Q: What surface does the nanobody cover on its target, the CinA C-terminal domain-containing protein from Streptomyces?

A: A mostly helical patch, bordered by a loop and a strand, where hydrophobic and charged side chains mix. The structures and binding effects described here are inferred by computation, not observed.

Q: The target sequence is: MTDDHAAWGGLEEYADVFLQPALRAVQDLCERRGGKLESLTCDAVPGATGDVVVAATAVVLFRGRRCVFRRGIWPPSHPAATRAAIFASVLEERLLTQVHLLLGDDTSPVAL

The starting nanobody is: EVQLVESGGGLVQAGGSLRLSCVASGITIGTYTMAWYRQPPGNERDWVATILRRGNLYADSVKGRFTVSRDNAKNTLYLQMNSLEPEDTATYYCWDYLYGIWGQGTLVTVSS

Predicted structure:
Amino acid sequence: MTDDHAAWGGLEEYADVFLQPALRAVQDLCERRGGKLESLTCDAVPGATGDVVVAATAVVLFRGRRCVFRRGIWPPSHPAATRAAIFASVLEERLLTQVHLLLGDDTSPVAL
Amino acid sequence: EVQLVESGGGLVQAGGSLRLSCVASGITIGTYTMAWYRQPPGNERDWVATILRRGNLYADSVKGRFTVSRDNAKNTLYLQMNSLEPEDTATYYCWDYLYGIWGQGTLVTVSS
């Protein structure tokens, strides 16, 4: 049938399997560090070099501030059969890293 | 400064083995997703293997012959390459998803 390459406009169809681990991991990190994940959204946007990337936008409430950060999610060159698993893992890690840098390992967050 | 430095490449006979290393500095690789890619002469950079927080994935062409691993005490990613074939000839690069950086590469030449 069709491969798992539904256009990035079909991200909602991936969310149940691939975005939920990233969402849960980010929520857990926020809770451990005294923050709250208010929202996480994804859309397809032009990248800095004109390529199309999937951008995740997270809104984190931390110490009375609303911190918004947006991070490109790589659809790197991978065989179609493994792309979904790698995408989910990379999405989780990129979002965790961004929130981690914001919240720090006990350091002040970086406002966006 | 964040750097990835590959080593361990060289000339090897078909059927032989090599272990490549990628030493990270300026970052701690921990359990983050990292990858090996390779660029055969005159061709595009191709995916080889990805080490995930929860497992490893391999290109079909190397599955069963290559193993990706890491040693966090040495902040080093490894690629063990066994049963090498001439088609494995390429410059091998490690990739860090957190900063989106490549190492400088290490050349592997497999002679028949």
């Amino acid at each position: 049938m069709t491969d798992d390459h539904a256009a990035w406009g079909g991200l909602e169809e991936y969310a149940d399997v691939f975005l939920q681990p990233a969402l849960r991991a980010v929520q857990d990190l926020c809770e451990r560090r005294g923050g709250k994940l208010e929202s996480l959204t994804c859309d397809a946007v032009p990248g800095a070099t004109g390529d199309v990337v999937v951008a995740a936008t997270a809104v984190v409430l931390f110490r009375g501030r609303r911190c918004v950060f947006r991070r490109g999610i790589w659809p790197p060159s991978h065989p179609a059969a493994t792309r979904a698993a790698i995408f989910a893992s990379v999405l989780e890690e990129r979002l965790l890293t961004q929130v981690h840098l914001l919240l720090g390992d006990d350091t002040s967050p970086v406002a966006l | 400064e964040v750097q990835l430095v590959e080593s361990g490449g060289g000339l090897v006979q078909a059927g032989g083995s090599l272990r490549l290393s990628c030493v990270a500095s300026g970052i701690t690789i921990g359990t983050y997703t990292m990858a090996w890619y390779r660029q055969p002469p005159g061709n595009e950079r191709d995916w080889v293997a990805t080490i995930l927080r929860r497992g490893n994935l391999y290109a079909d062409s190397v599955k069963g012959r290559f193993t990706v691993s890491r040693d966090n005490a040495k902040n080093t990613l490894y690629l063990q390459m066994n049963s090498l074939e001439p088609e494995d000839t390429a410059t091998y690069y490690c990739w860090d998803y957190l900063y989106g950086i490549w190492g400088q590469g290490t050349l592997v030449t497999v002679s028949s």

Numbering runs sequentially along each chain, with no antibody scheme. Each design is compared with the template, the best design so far. What does p.Tyr97Lys do in the binder's CDR3?

A: The starting binder has no reliable placement on the target, so Tyr97 has no known partners. The design scores below the template. Its placement is also uncertain, leaving no contacts to explain the drop.

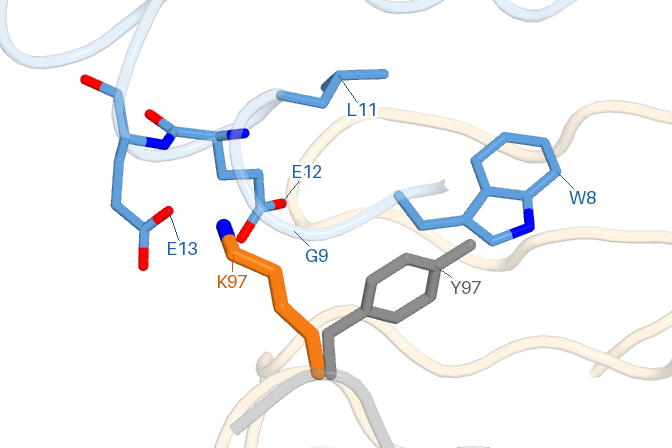
The p.Tyr97Lys site with target Trp8, Leu11, Glu12 and Glu13, showing the old side chain in gray, the new in orange and the target's residues in blue. In every panel, a dashed line is a polar contact in that particular model; a bond that most other predictions lack is treated as absent in the text.

Q: What about p.Thr33Lys in CDR1 with p.Thr50Trp in CDR2?

A: Neither threonine has assignable contacts. The pair scores below the template. Both replacements are bulkier, but with no dependable pose the cause is unclear.

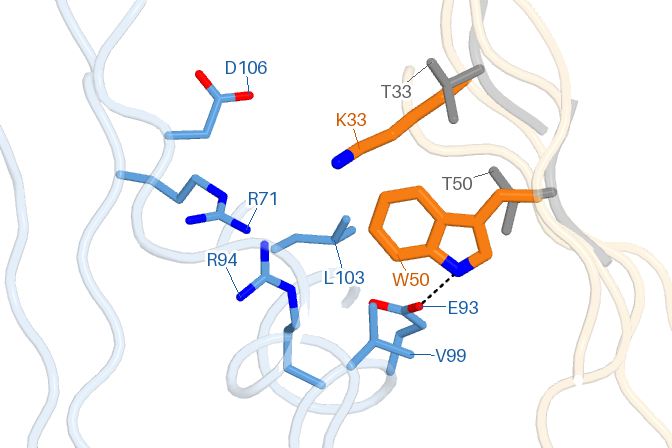
Mutations p.Thr33Lys and p.Thr50Trp, with target Arg71, Glu93 and Arg94.

Q: And p.Leu52Tyr with p.Arg54Lys, both in CDR2?

A: The partners of the old residues are again unknown. This one also scores below the template, and remains too loosely placed to show why.

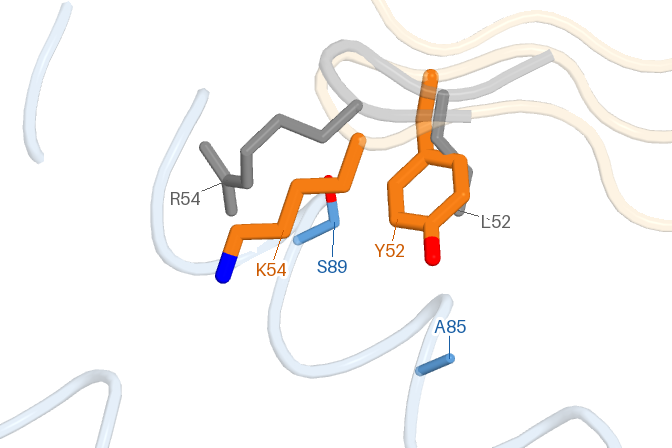
Mutations p.Leu52Tyr and p.Arg54Lys, with target Ala85 and Ser89.

Q: How does p.Tyr32Thr fare in CDR1?

A: Tyr32 has no established contacts. The design scores above the template and replaces it. The binder now takes a defined position, with Thr32 just grazing the target's Glu93. So light a touch hardly explains the gain; perhaps the aromatic ring was hindering the fit.

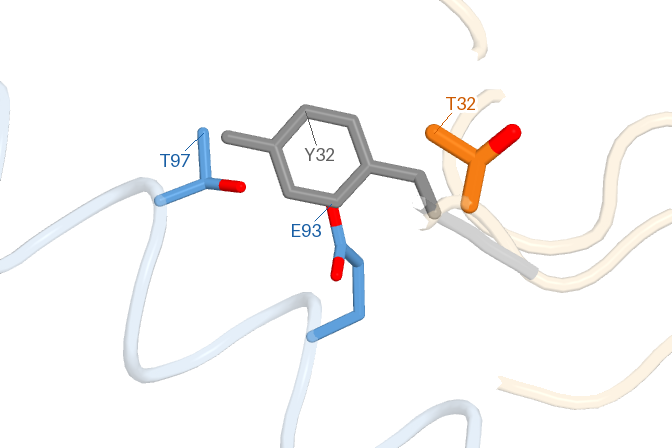
The p.Tyr32Thr site, with target Glu93 and Thr97.

Q: What happens with p.Leu52Glu and p.Tyr97Asp?

A: The binder's Leu52 rests on the target's Ala85, Ile86 and Ser89. Its Tyr97 lies against Pro76, His78, Ile86 and Val90, and hydrogen-bonds to His78. The result scores far below the template, and the pose becomes unreliable. Burying carboxylates against a largely nonpolar surface probably costs too much lost hydration.

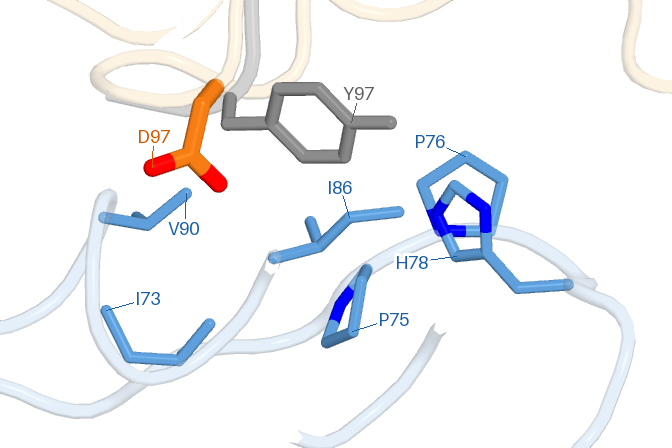
The p.Tyr97Asp site, with target Pro76, His78, Ile86 and Val90.

Q: And p.Thr31Asn with p.Thr33Leu in CDR1?

A: Thr31 hydrogen-bonds to the target's Glu93, while Thr33 bonds to Ser89 and leans on Val90. Together the mutations score below the template, with no clear docking position. Leucine has no hydroxyl to offer Ser89, which may matter, though the two effects cannot be separated.

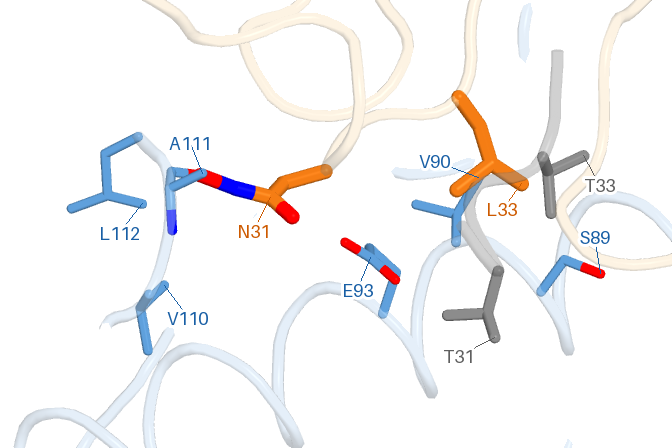
Mutations p.Thr31Asn and p.Thr33Leu, with target Ser89, Val90 and Glu93.

Q: What comes of combining p.Thr33Pro, p.Leu52Asp and p.Tyr97Phe?

A: Thr33 meets the target's Ser89 and Val90, Leu52 covers Ala85, Ile86 and Ser89, and Tyr97 reaches from His78 to Val90. The combination scores far below the template and has no settled pose. Two hydrogen-bonding hydroxyls disappear and a hydrophobic residue turns acidic; any of these could be responsible.

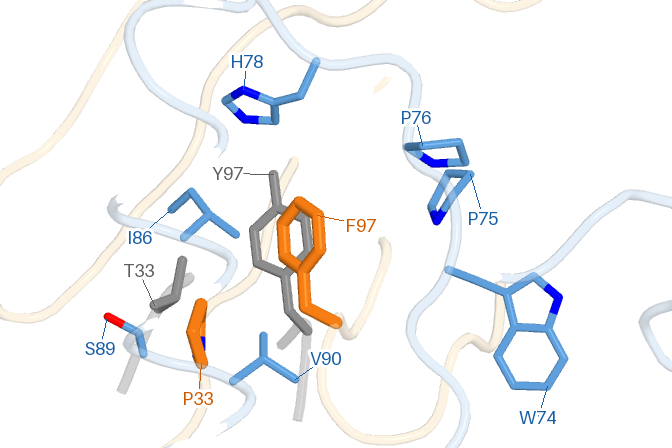
Mutations p.Thr33Pro and p.Tyr97Phe, with target His78, Ile86, Ser89 and Val90.

Q: How about p.Leu52Tyr, p.Arg53Lys and p.Tyr97Gln?

A: Leu52 and Tyr97 share the target's Ile86. Between them in sequence, the binder's Arg53 lies along the target's Glu92 and Glu93, forming salt bridges to both, and makes a backbone hydrogen bond with Ser89. This design scores far below the template. Its position is indeterminate, possibly because glutamine cannot supply a ring's broad packing and lysine offers fewer hydrogen bonds than arginine.

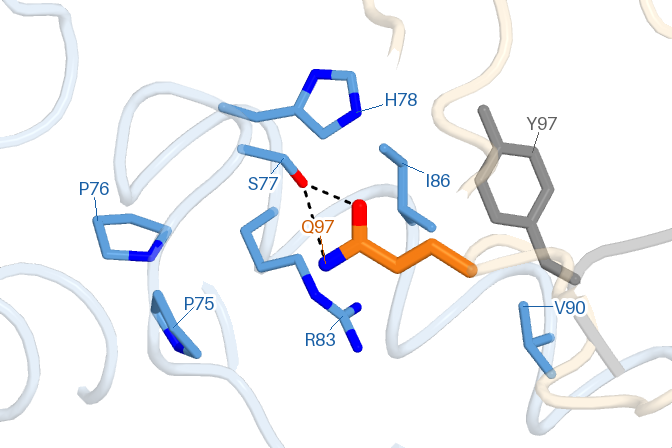
The p.Tyr97Gln site, with target Pro76, His78, Ile86 and Val90.

Q: What do p.Thr28Ser in CDR1 and p.Gly100Glu in CDR3 do?

A: Neither old residue keeps any contact with the target. The design scores far above the template, and both mutations carry forward. Glu100 forms a salt bridge with the target's Arg71, while Ser28 stays out of the interface. The new charge pair is the likelier cause, although it is not tested alone.

Elsewhere, the binder's Tyr37 loses a hydrogen bond to the target's Ser77 backbone. Its Arg53 comes near the target's Arg33, and its Arg54 settles against Arg32, despite the like charges.

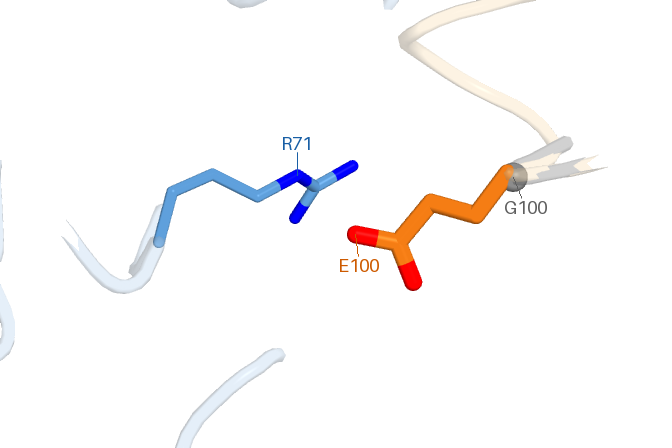
The p.Gly100Glu site, with target Arg71.

Q: What of p.Thr50Val with p.Tyr97Asp?

A: Thr50 touches the target's Ile86, and Tyr97 covers His78, Ile86 and Val90 while bonding to the histidine. These changes score far below the template, leaving no trustworthy pose. Valine is close to threonine in shape, so suspicion falls mainly on trading the ring for a short, charged side chain.

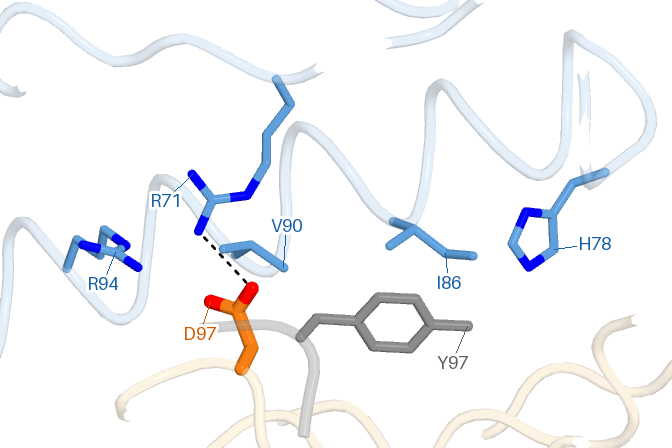
The p.Tyr97Asp site, with target Arg71, His78, Ile86 and Val90.

Q: And the CDR3 neighbours p.Tyr97Phe and p.Leu98Tyr?

A: Tyr97 holds the target's His78, Ile86 and Val90. Leu98 nestles against Val90, Glu93 and Arg94, with a backbone hydrogen bond to Arg71. The pair scores far below the template, and the binder's placement dissolves. Phenylalanine lacks the hydroxyl for His78, and a ring at 98 may not fit where leucine does.

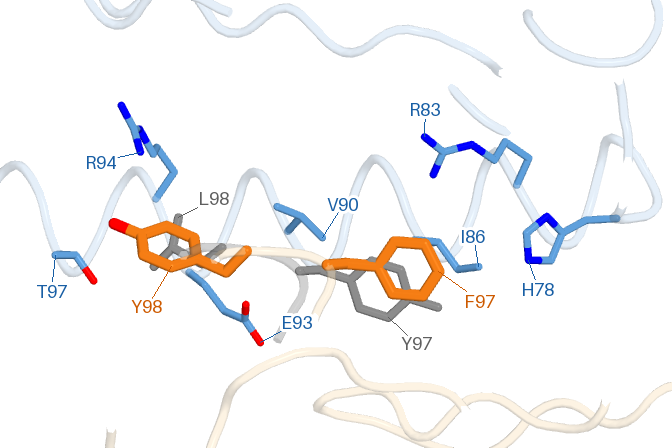
Mutations p.Tyr97Phe and p.Leu98Tyr, with target His78, Val90, Glu93 and Arg94.

Q: How do p.Thr32Met and p.Thr50Leu compare?

A: In this template, Thr32 sits against the target's Glu93 and Thr50 against Ile86. The design scores far below it. Met32 only brushes Glu93, while Leu50 keeps Ile86 and adds His78. The binder's Thr31 and Arg53 gain polar contacts with Glu93, but Thr33 loses its backbone bond to that residue and framework Trp47 leaves Thr82. The larger side chains may be disturbing the surrounding fit.

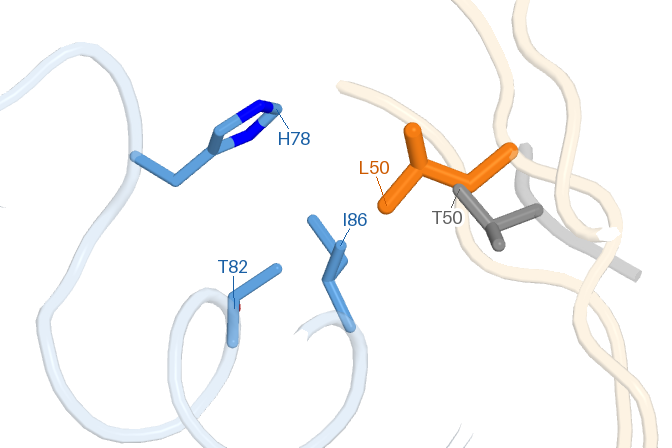
The p.Thr50Leu site, with target His78, Thr82 and Ile86.

Q: What follows from p.Thr32Ser with p.Tyr97Arg?

A: Thr32 contacts the target's Glu93, and Tyr97 occupies the patch formed by His78, Ile86 and Val90. The variant scores far below the template and cannot be placed reliably. A flexible, charged arginine is probably a poor stand-in for the ring, though the serine may contribute.

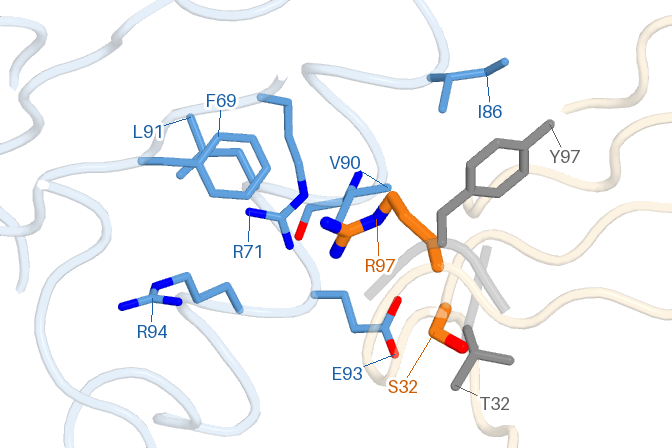
Mutations p.Thr32Ser and p.Tyr97Arg, with target Arg71, Ile86, Val90 and Glu93.

Q: And p.Arg53Lys with p.Leu57Val in CDR2?

A: Arg53 lies along the target's Glu92 and Glu93, with a salt bridge to Glu92 and a backbone bond to Ser89. Leu57 touches Thr82. Conservative as they are, the mutations score far below the template. Val57 still reaches Thr82, but Lys53 retains only the unfavorable closeness to the target's Arg33, and binder residues 32, 33 and 52 lose some packing. Positive charge alone seems not to replace arginine's flat guanidinium group.

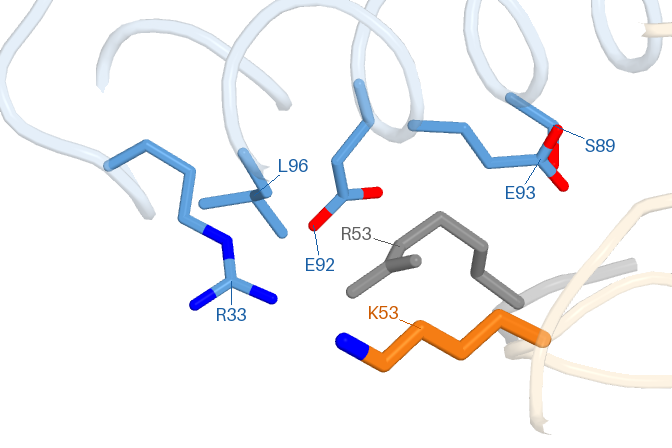
The p.Arg53Lys site, with target Arg33, Ser89, Glu92 and Glu93.

Q: What about p.Ile29Val and p.Thr32Lys in CDR1?

A: Ile29 has no lasting target contact, and Thr32 rests on Glu93. This design scores above the template and takes its place. Val29 remains off the interface, while Lys32 keeps the packing and adds a salt bridge to the target's Glu93. That charge match plausibly accounts for the gain, though the valine's share is unknown.

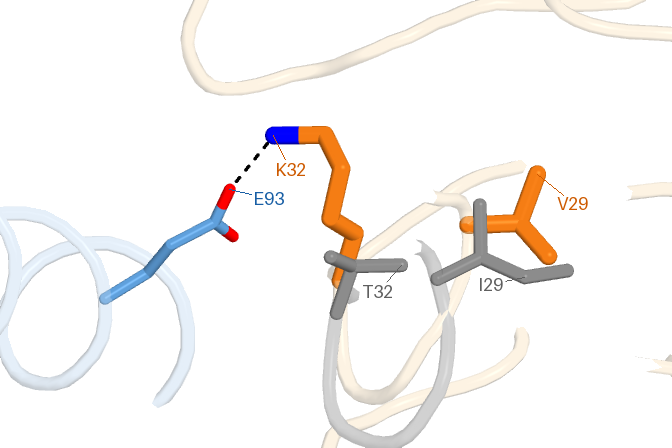
Mutations p.Ile29Val and p.Thr32Lys, with target Glu93.

Q: How do p.Thr31Gly and p.Met34Leu in CDR1 fare with p.Tyr99Leu in CDR3?

A: None of the three old residues touches the target consistently in this template. The trio scores above it and is carried forward. Gly31 comes just within reach of the target's Glu93, and neither leucine engages the target. The contacts do not explain the improvement, which might come from loop shape.

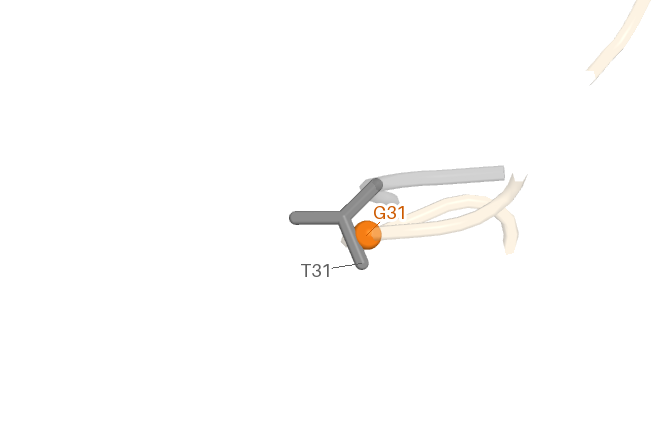
The p.Thr31Gly site, with no target residue near enough to be drawn.

Q: What is the effect of p.Thr33Ser with p.Glu100Gly?

A: Thr33 presses on the target's Ser89 and Val90, hydrogen-bonding to Ser89 and, through the backbone, to Glu93. Glu100 pairs with Arg71. The design scores far below the template. Ser33 keeps both hydrogen bonds but loses the packing, and Gly100 contacts nothing. The pose shifts, giving the binder's Arg54 a salt bridge to Glu92 and pulling Thr50 off Ile86. Losing the methyl group, the Arg71 bridge or both probably drives the decline.

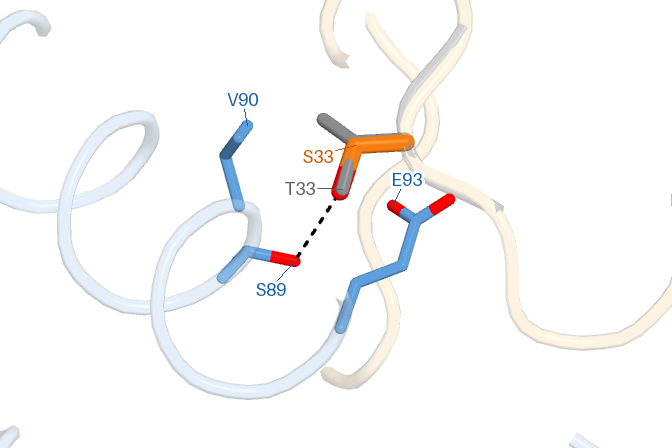
The p.Thr33Ser site, with target Ser89, Val90 and Glu93.

Q: And p.Arg53Trp with p.Leu98Asp?

A: Arg53 now lies on the target's Glu92, near Arg33, with its backbone bond to Ser89. Leu98 fits against Val90, Glu93 and Arg94 and has its backbone bond to Arg71. The pair scores far below the template. Trp53 bonds to Ser89 and spreads over Glu92, Glu93 and Leu96, and Asp98 forms salt bridges with Arg71 and Arg94. However, the leucine's packing is gone, the binder's Lys32 releases Glu93, and Thr33 loses its bond to Ser89. The new contacts apparently cannot repay those losses.

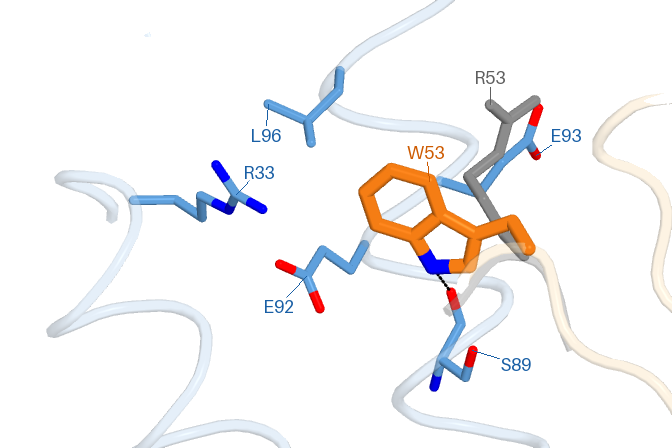
The p.Arg53Trp site, with target Arg33, Ser89, Glu92, Glu93 and Leu96.

Q: What happens with p.Leu52Tyr, p.Arg53Ile and p.Leu98Ile?

A: Leu52 covers the target's Ile86 and Ser89, Arg53 meets Ser89 and Glu92, and Leu98 spans Val90, Glu93 and Arg94 while bonding to Arg71. The combination scores far below the template. Tyr52 keeps only Ser89, and Ile53 scarcely reaches Arg33 and Glu92. Ile98 preserves the packing but not the backbone bond. A weaker CDR2 fit and that missing bond may both contribute.

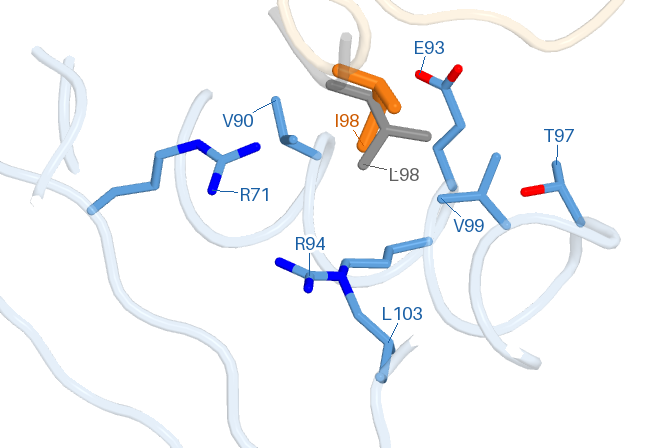
The p.Leu98Ile site, with target Arg71, Val90, Glu93 and Arg94.

Q: Which design is best overall?

A: The template carrying p.Thr28Ser, p.Ile29Val, p.Thr31Gly, p.Tyr32Lys, p.Met34Leu, p.Tyr99Leu and p.Gly100Glu. It scores far above the starting nanobody, and its interface is predicted with confidence.

Its sequence is: EVQLVESGGGLVQAGGSLRLSCVASGISVGGKTLAWYRQPPGNERDWVATILRRGNLYADSVKGRFTVSRDNAKNTLYLQMNSLEPEDTATYYCWDYLLEIWGQGTLVTVSS

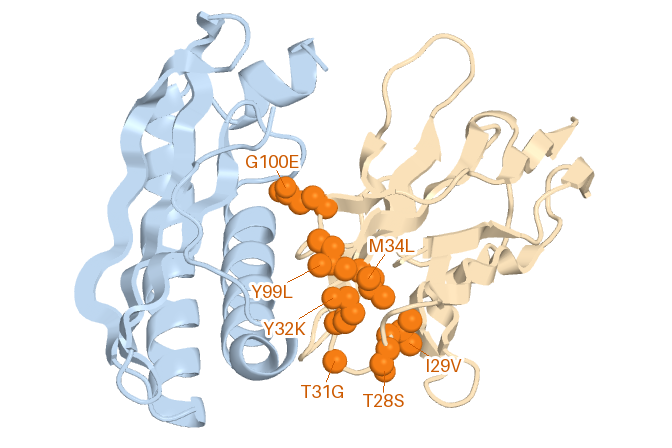
The whole final complex, with the target pale blue, the binder pale orange and the side chains that differ from the start as orange spheres.

Q: What does this target want from a binder?

A: The predictions favor close, mostly nonpolar packing over the target's Ile86 and Val90, secured by hydrogen bonds. The binder's Tyr97 supplies a ring and a hydroxyl for His78, Leu98 covers Val90 and Arg94, and Thr33 offers both a methyl group and a hydroxyl around Ser89. Compact Thr50 and hydrophobic Leu52 meet Ile86. Tyr37, Trp47 and Leu57 extend the interface across His78, Pro79 and Thr82.

Around this centre, they favor matched charges: lysine at binder position 32 for the target's Glu93, glutamate at 100 for Arg71, and arginine at 53 beside Ser89 and Glu92.

They disfavor charges at 52, 97 and 98, extra bulk at 33, 50 and 52, and even conservative swaps at 53 and 97, although most of this evidence comes from combined mutations. New contacts that displace the existing fit are not expected to strengthen binding.